# Editing a nanobody against an antibiotic biosynthesis monooxygenase

A phenylalanine on a β-strand, with isoleucines beside it and helices nearby, marks this site on an antibiotic biosynthesis monooxygenase from Gammaproteobacteria. The binder is a nanobody (VHH), whose variable loops are CDR1, CDR2 and CDR3.

Target sequence: MIVIIATMKVKEGSGPEFESVMSELADAVRKDEPGNIQYTINLTSDGDYVILEKYKDQAAVQAHQKATHFKTSFPKLSQHLDGPPKIQFLKEVY

Starting nanobody: QVQLVESGGGLVQPGGSLRLSCAASGFTKGTFMSSWVRQAPGEGFEWVSSIFYAGFKYDGDSAKGRFTTSRDDAKNTLYLQMSNLQPEDTGVYYCATFVFNDDDDFDYSWGQGTQVTVSS

Here is the predicted structure of the unmutated complex.
């Protein structure tokens, strides 16, 4: 199992539009990516968005990046970002 | 062990161009994301651009319109084509890569950097 934590700072006022695009992406991930175990959109108390992702293996992560819904959604999301995403990779131990 | 070696830096006049290279070795699987990051003298690190496994690119504000990131998978080499360089682009440029390895493990590696100096 591969766990990804993607932390994203969003421009002031962009939250609702960012959430709308992210929700559509998350729905497509859950529907069309059999190797995805979890794809949830979370908000910290500081107002940052945290995407919690879980995949069966490396091939599932690569399938996510190749997916049409990812390629379509990411340009829409990136315009709302206030800086680059911070990415952490974790190996699930239990 | 993953090794990253940057090259192509140097001294260039304002308005000039440079092509940076980052040669990667020591892995048997693909990459998740590769990035260019820079550090001006006395400053923190600034993210320049990223390229994902499928070739999708995301650029920082300072790079948009002037810099182009590309990748040659056959050579395991990341490139940064820089144009219309200005003195504020002066700094050390690093490549950083998330690499998948065997058994669902991963590595994140930085190179040693290559110096870019924009001065008349």
């Amino acid at each position: 199992m591969i766990v990804i934590i993607a932390t994203m700072k969003v421009k002031e006022g962009s939250g609702p539009e960012f959430e709308s695009v992210m929700s559509e992406l998350a729905d497509a991930v859950r529907k069309d990516e059999p190797g995805n175990i979890q794809y949830t959109i979370n908000l910290t108390s500081d107002g940052d968005y945290v995407i919690l992702e879980k995949y069966k293996d490396q091939a599932a992560v690569q399938a996510h990046q190749k997916a049409t819904h990812f390629k379509t959604s990411f340009p829409k999301l990136s315009q709302h970002l206030d800086g680059p995403p911070k990415i952490q990779f974790l190996k699930e131990v239990y | 062990q993953v090794q990253l070696v940057e090259s192509g830096g140097g001294l260039v006049q304002p308005g000039g161009s440079l092509r940076l290279s980052c040669a990667a070795s020591g892995f048997t699987k693909g990459t998740f994301m590769s990035s260019w990051v820079r550090q001006a003298p006395g400053e923190g690190f600034e993210w320049v651009s990223s390229i994902f496994y499928a070739g999708f690119k995301y650029d920082g504000d300072s790079a948009k319109g002037r810099f182009t990131t590309s990748r040659d998978d056959a050579k395991n080499t990341l490139y940064l084509q820089m144009s219309n360089l200005q003195p504020e682009d002066t700094g050390v440029y690093y490549c950083a890569t998330f690499v998948f390895n065997d058994d669902d493990d991963f590595d994140y590696s930085w190179g040693q950097g290559t110096q870019v100096t924009v001065s008349s």

That phenylalanine is the target's F89, initially met by the binder's F32, F98, F100 and F106. Numbering runs sequentially along each chain, not by an antibody scheme. Every structure and every verdict on binding here comes from prediction, not measurement. Each variant is made from the current lead, the best design so far, and compared with it.

## Variant 1: F106W

The binder's F106, in CDR3, rests against the target's F89 and L90, and F106W enlarges its ring. The edit is predicted to impair binding and is dropped. The variant cannot be placed reliably on the target, so crowding by tryptophan is only a guess.

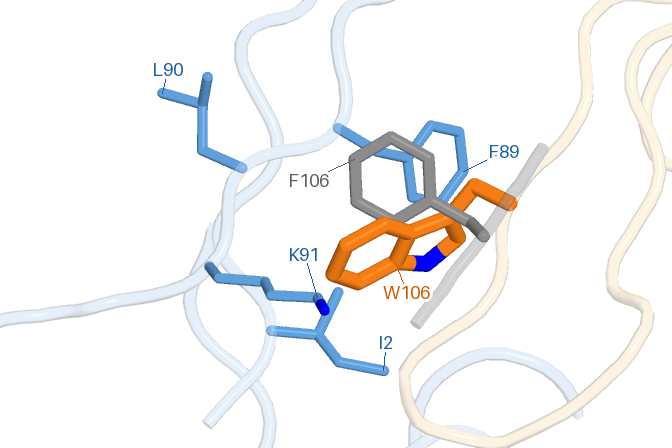
F106W near I2, F89, L90 and K91, with the old side chain gray, the new one orange and target residues blue. These views use one predicted model apiece and draw its polar contacts as dashes; a bond that most other predictions lack is treated as absent in the text.

## Variant 2: F32I and F56K

In CDR1, F32 touches the target's V61, Q65 and F89, with a backbone hydrogen bond to Q65. In CDR2, F56 lies on the target's F74 and P75. With isoleucine and lysine in their places, the variant comes out behind in the prediction. No trustworthy pose emerges, and the effects of the two edits cannot be separated.

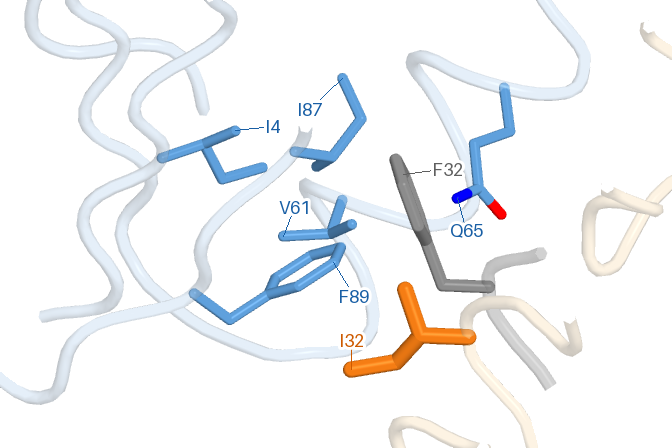
F32I with the target's V61, Q65, I87 and F89.

## Variant 3: F32D, F52Y and F56L

F32D puts a charge beside the target's V61 and F89, F52Y adds a hydroxyl to a CDR2 ring touching Q65 and F74, and F56L shrinks the residue on F74 and P75. Predicted affinity falls, and the starting design stays. The pose is uncertain; burying aspartate could be costly, but any of these edits may contribute.

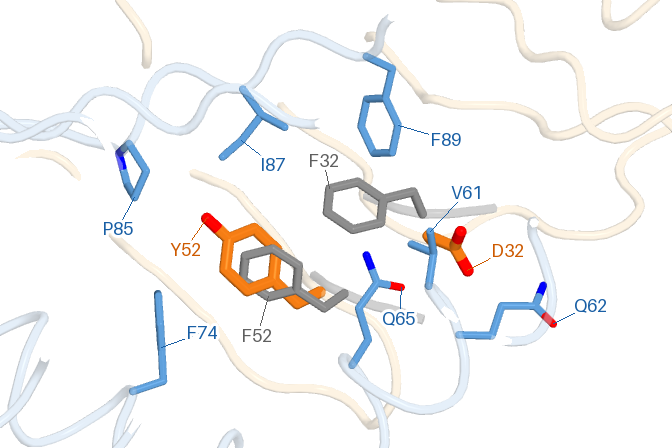
F32D and F52Y near the target's V61, Q65, F74 and F89.

## Variant 4: F100E

F100E swaps a CDR3 ring for an acid at a position touching the target's I2, Q58, V61 and F89. This variant is expected to be a weaker binder. Its contacts cannot be read with confidence, though a carboxylate would plausibly lose water here without gaining a charged partner.

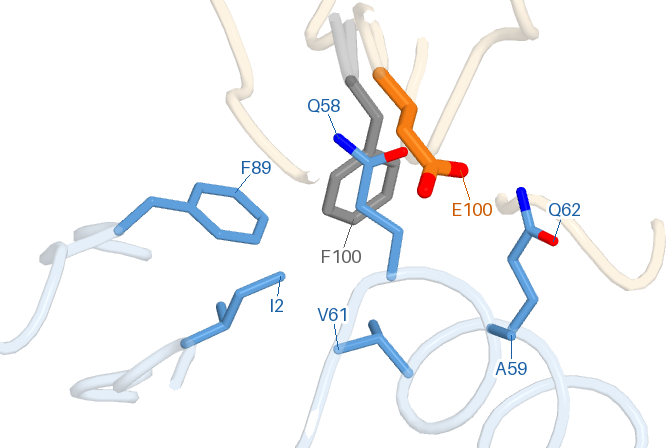
F100E, laid onto the earlier design's pose, with the target's I2, Q58, V61 and F89.

## Variant 5: F32Y

F32Y adds a hydroxyl to the CDR1 ring that meets the target's V61, Q65 and F89. The modelled interface improves, making this the current lead. Y32 keeps those contacts and the backbone hydrogen bond to Q65, and also reaches the target's I87. No new hydrogen bond appears, so fuller packing is the likely benefit.

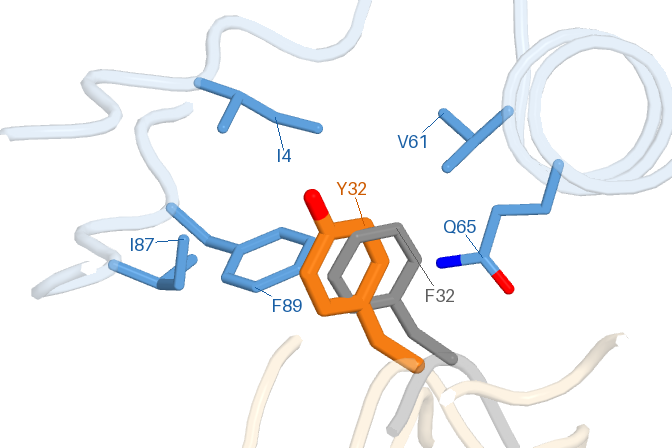
F32Y among the target's I4, V61, Q65, I87 and F89.

## Variant 6: F56A, F98L and D104G

All three edits shrink side chains. In the current lead, F56 sits against the target's F70, K71 and F74. In CDR3, F98 covers the target's I87 and F89, while D104 grazes its I2 and K91.

Predicted affinity rises sharply, and all three edits are carried forward. A56 touches only F70, L98 retains I87 and F89, and G104 skims the target's F89, L90 and K91. The target's I2 trades contact with the binder's F106 for F100, which also gains a backbone hydrogen bond to the target's Q58. Less bulk and a flexible glycine may let the loops settle, but no single edit can claim the gain.

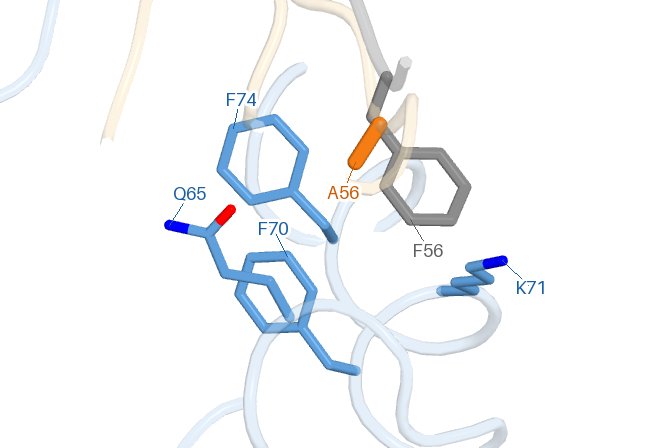
F56A beside the target's F70, K71 and F74.

## Variant 7: G30H, F52M and L98R

G30, in CDR1, only brushes the target's Q58 and Q62. The binder's F52 lies against Q65, F70 and F74, and its L98 against I87 and F89. Editing all three puts the variant far behind in the prediction.

H30 hydrogen-bonds to Q58 and R98 to the backbone of I87, but M52 loses both target rings and R98 gives up its packing against I87. The new polar bonds probably cannot repay the lost hydrophobic contact.

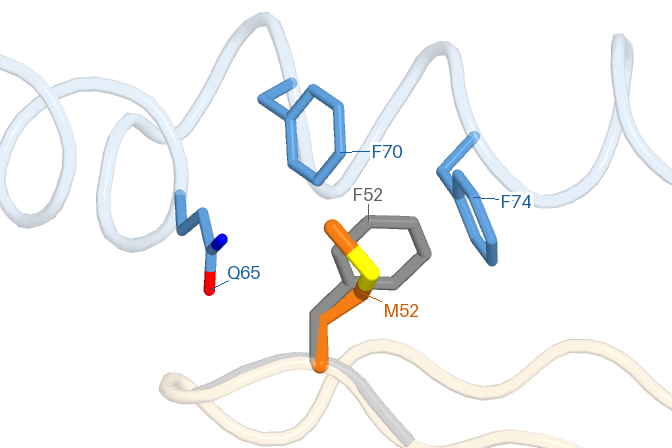
F52M with the target's Q65, F70 and F74.

## Variant 8: Y58D and G104I

Y58, in CDR2, spreads over the target's F74, S78, L81 and G83 to P85, hydrogen-bonding to the backbone of L81 and G83. The binder's G104 sits at the fringe, near the target's F89 to K91. With aspartate and isoleucine substituted, the modelled interface deteriorates severely. No dependable pose remains; a charge on a nonpolar patch or a stiffer CDR3 could be responsible.

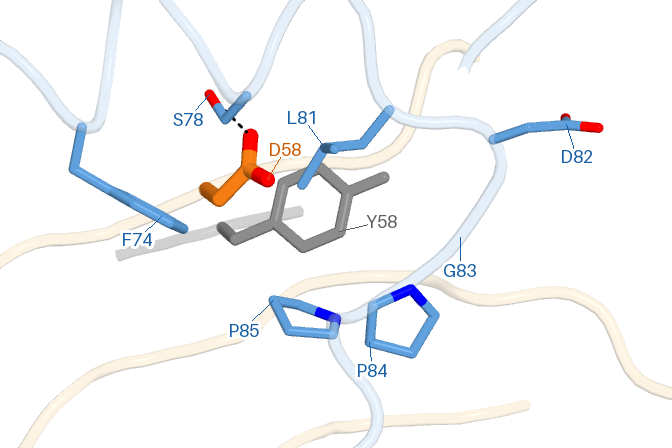
Y58D near the target's F74, S78, L81 and P85.

## Variant 9: F100L and D103E

In CDR3, F100L trims the residue touching the target's I2, Q58, V61 and F89, while D103E lengthens an acid in marginal contact with its K91. The pair is predicted to improve binding, and both edits join the current lead.

L100 keeps I2, V61, F89 and the backbone hydrogen bond to Q58, and E103 remains peripheral. The binder's A56 picks up the target's F74, but its D105 loses a salt bridge to K91. These contacts do not clearly explain the gain.

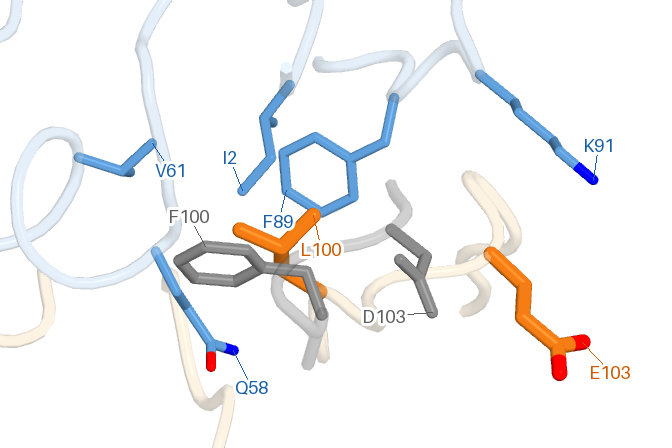
F100L and D103E with the target's I2, Q58, V61, F89 and K91.

## Variant 10: Y53S and L100K

Y53, in CDR2, leans on the target's Q62 and K66 and has a backbone hydrogen bond to Q65. It becomes serine, while L100, on the target's I2, V61 and F89, becomes lysine. Predicted affinity falls steeply. S53 hydrogen-bonds to Q65, but K100 finds no stable partner and the nanobody shifts. Together with F100E, this suggests that charge suits position 100 poorly.

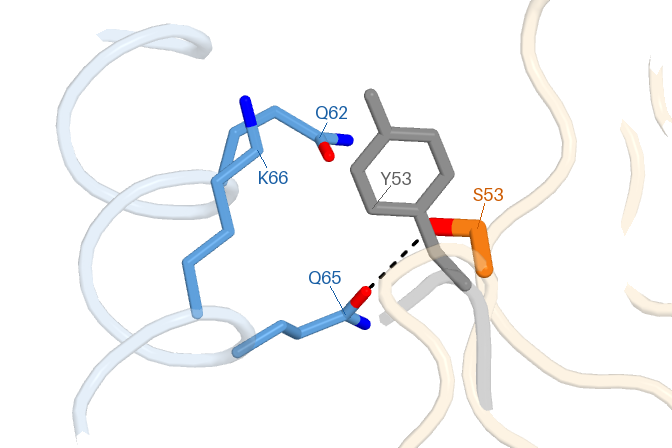
Y53S beside the target's Q62, Q65 and K66.

## Variant 11: F106L

F106L removes a CDR3 ring that now lies along the target's Q88 and F89. The result is expected to be a much weaker binder. L106 holds on to F89 but loses Q88. Since tryptophan also fares worse here, the position seems to favor phenylalanine's particular size and flat shape.

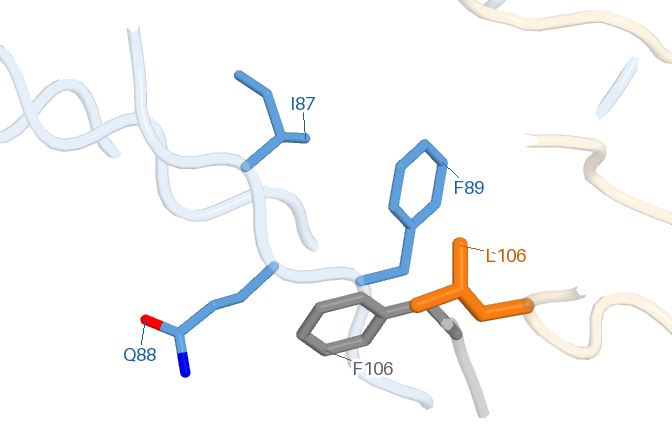
F106L with the target's I87, Q88 and F89.

## Variant 12: Y58L

The binder's Y58 now touches the target's F74, L81, G83 and P84 and hydrogen-bonds to the backbone of G83. With Y58L, the variant comes out ahead in the prediction and becomes the current lead.

L58 gives up that bond and nestles among the target's F74, L77, L81 and P85. Elsewhere, the binder's Y32 gains the target's I4, and framework residue W47 gains G83. Leucine probably fits this hydrophobic patch well enough to outweigh the lost bond.

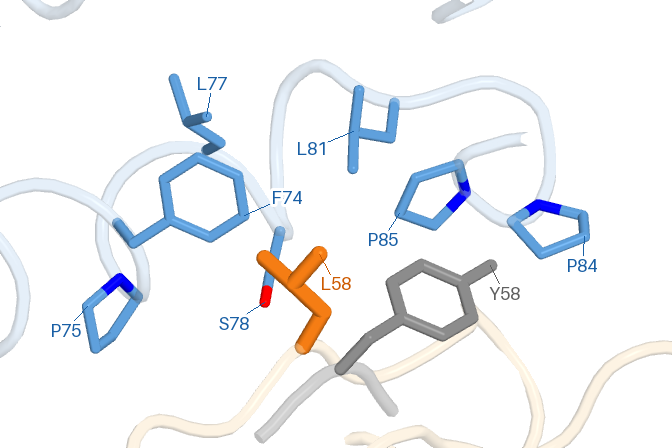
Y58L among the target's F74, L77, L81 and P85.

## Variant 13: Y32T and Y53R

Two binder tyrosines change: Y32, which spans the target's I4, V61, Q65, I87 and F89, and Y53, which meets its Q62, Q65 and K66. The edits are predicted to impair binding greatly. T32 retains only F89, R53 hardly reaches Q65, and both backbone hydrogen bonds to Q65 vanish. Threonine is probably too short for this space, although its effect is not isolated.

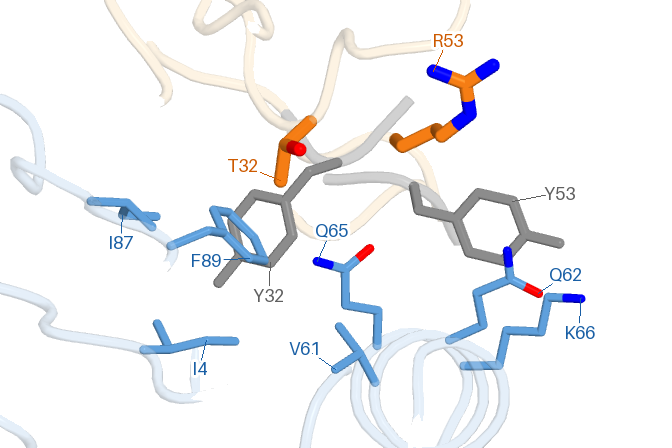
Y32T and Y53R near the target's V61, Q62, Q65, K66 and F89.

## Variant 14: L100F

L100F restores the original ring where leucine now contacts the target's I2, Q58, V61 and F89. Predicted affinity is essentially unchanged, so leucine stays. F100 makes the same contacts, suggesting that either hydrophobic residue serves. The gain in variant 9 therefore cannot simply be assigned to leucine.

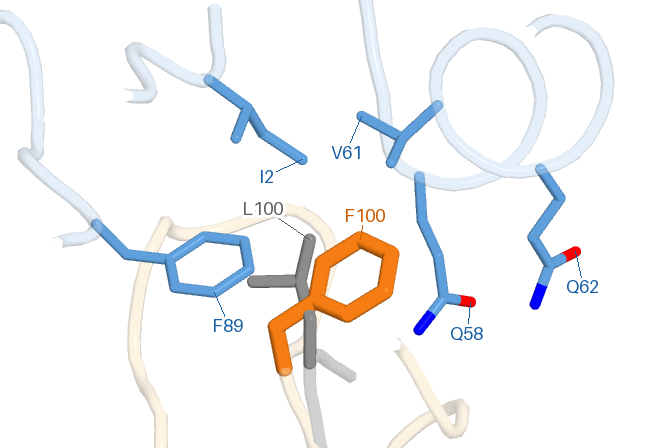
L100F with the target's I2, Q58, V61 and F89.

## Variant 15: M33R

M33R introduces a charge in CDR1, where methionine makes only glancing contact with the target's P85 and I87. The modelled interface deteriorates markedly. R33 gains a hydrogen bond to the backbone of P85, while the binder's D102 loses the target's Q58. These changes hardly explain so large a drop; arginine may be costly to bury or may disturb neighboring loops.

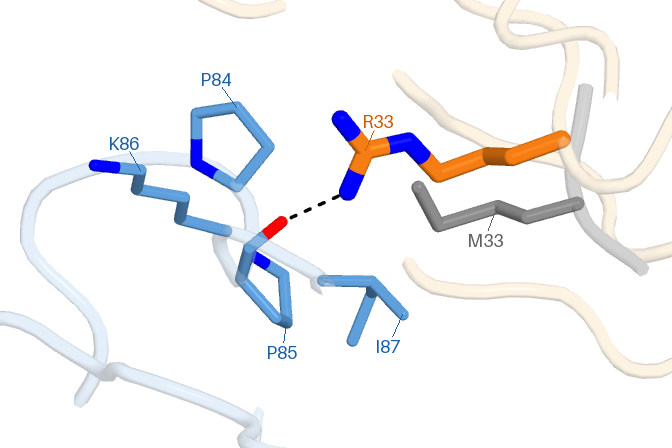
M33R beside the target's P84, P85, K86 and I87.

## Variant 16: Y53G

Y53G deletes the CDR2 side chain lying on the target's Q62, Q65 and K66. The variant comes out about level in the prediction and is not adopted. G53 loses the packing but keeps the backbone hydrogen bond to Q65, and the binder's E103 gains one to the target's K91. The backbone may matter more here than the ring.

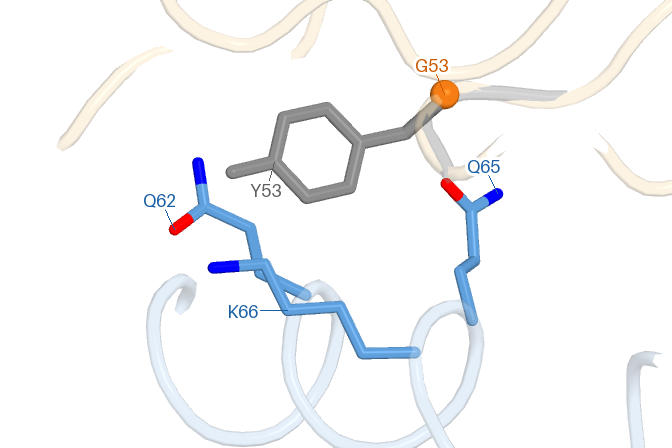
Y53G with the target's Q62, Q65 and K66.

## What this target wants from a binder

The best design is variant 12, which carries F32Y, F56A, Y58L, F98L, F100L, D103E and D104G. Its interface is modelled with confidence, and it is expected to be a far stronger binder than the start.

Final sequence: QVQLVESGGGLVQPGGSLRLSCAASGFTKGTYMSSWVRQAPGEGFEWVSSIFYAGAKLDGDSAKGRFTTSRDDAKNTLYLQMSNLQPEDTGVYYCATLVLNDEGDFDYSWGQGTQVTVSS

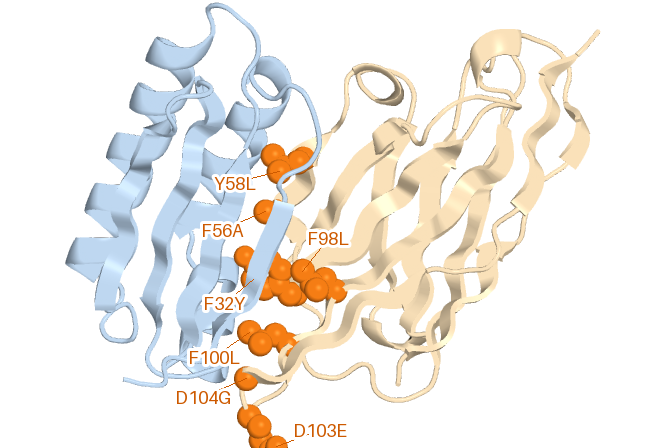
The final complex, with the target pale blue, the binder pale orange and side chains that differ from the start as orange spheres.

The predictions favor hydrophobic cover over the target's F89 and nearby I2, I4, V61 and I87. On the binder, that means tyrosine at 32, leucine or phenylalanine at 100, phenylalanine at 106 and a nonpolar residue such as leucine at 98. A second patch, around the target's F70, F74, L77 and L81, suits the binder's F52 and L58, with alanine sufficient at 56. Backbone hydrogen bonds to the target's Q58 and Q65, and salt bridges from the binder's D61 and D105 to its K11 and K91, complete the final model, while the ring at binder position 53 appears dispensable.

The predictions disfavor arginine at 33, charge at 100 and resizing F106. Variants with charges at 32, 56, 58 or 98, or smaller residues at 32, also fall behind, though always alongside other edits. Above all, they favor well-fitted nonpolar side chains over charged ones that offer an extra hydrogen bond.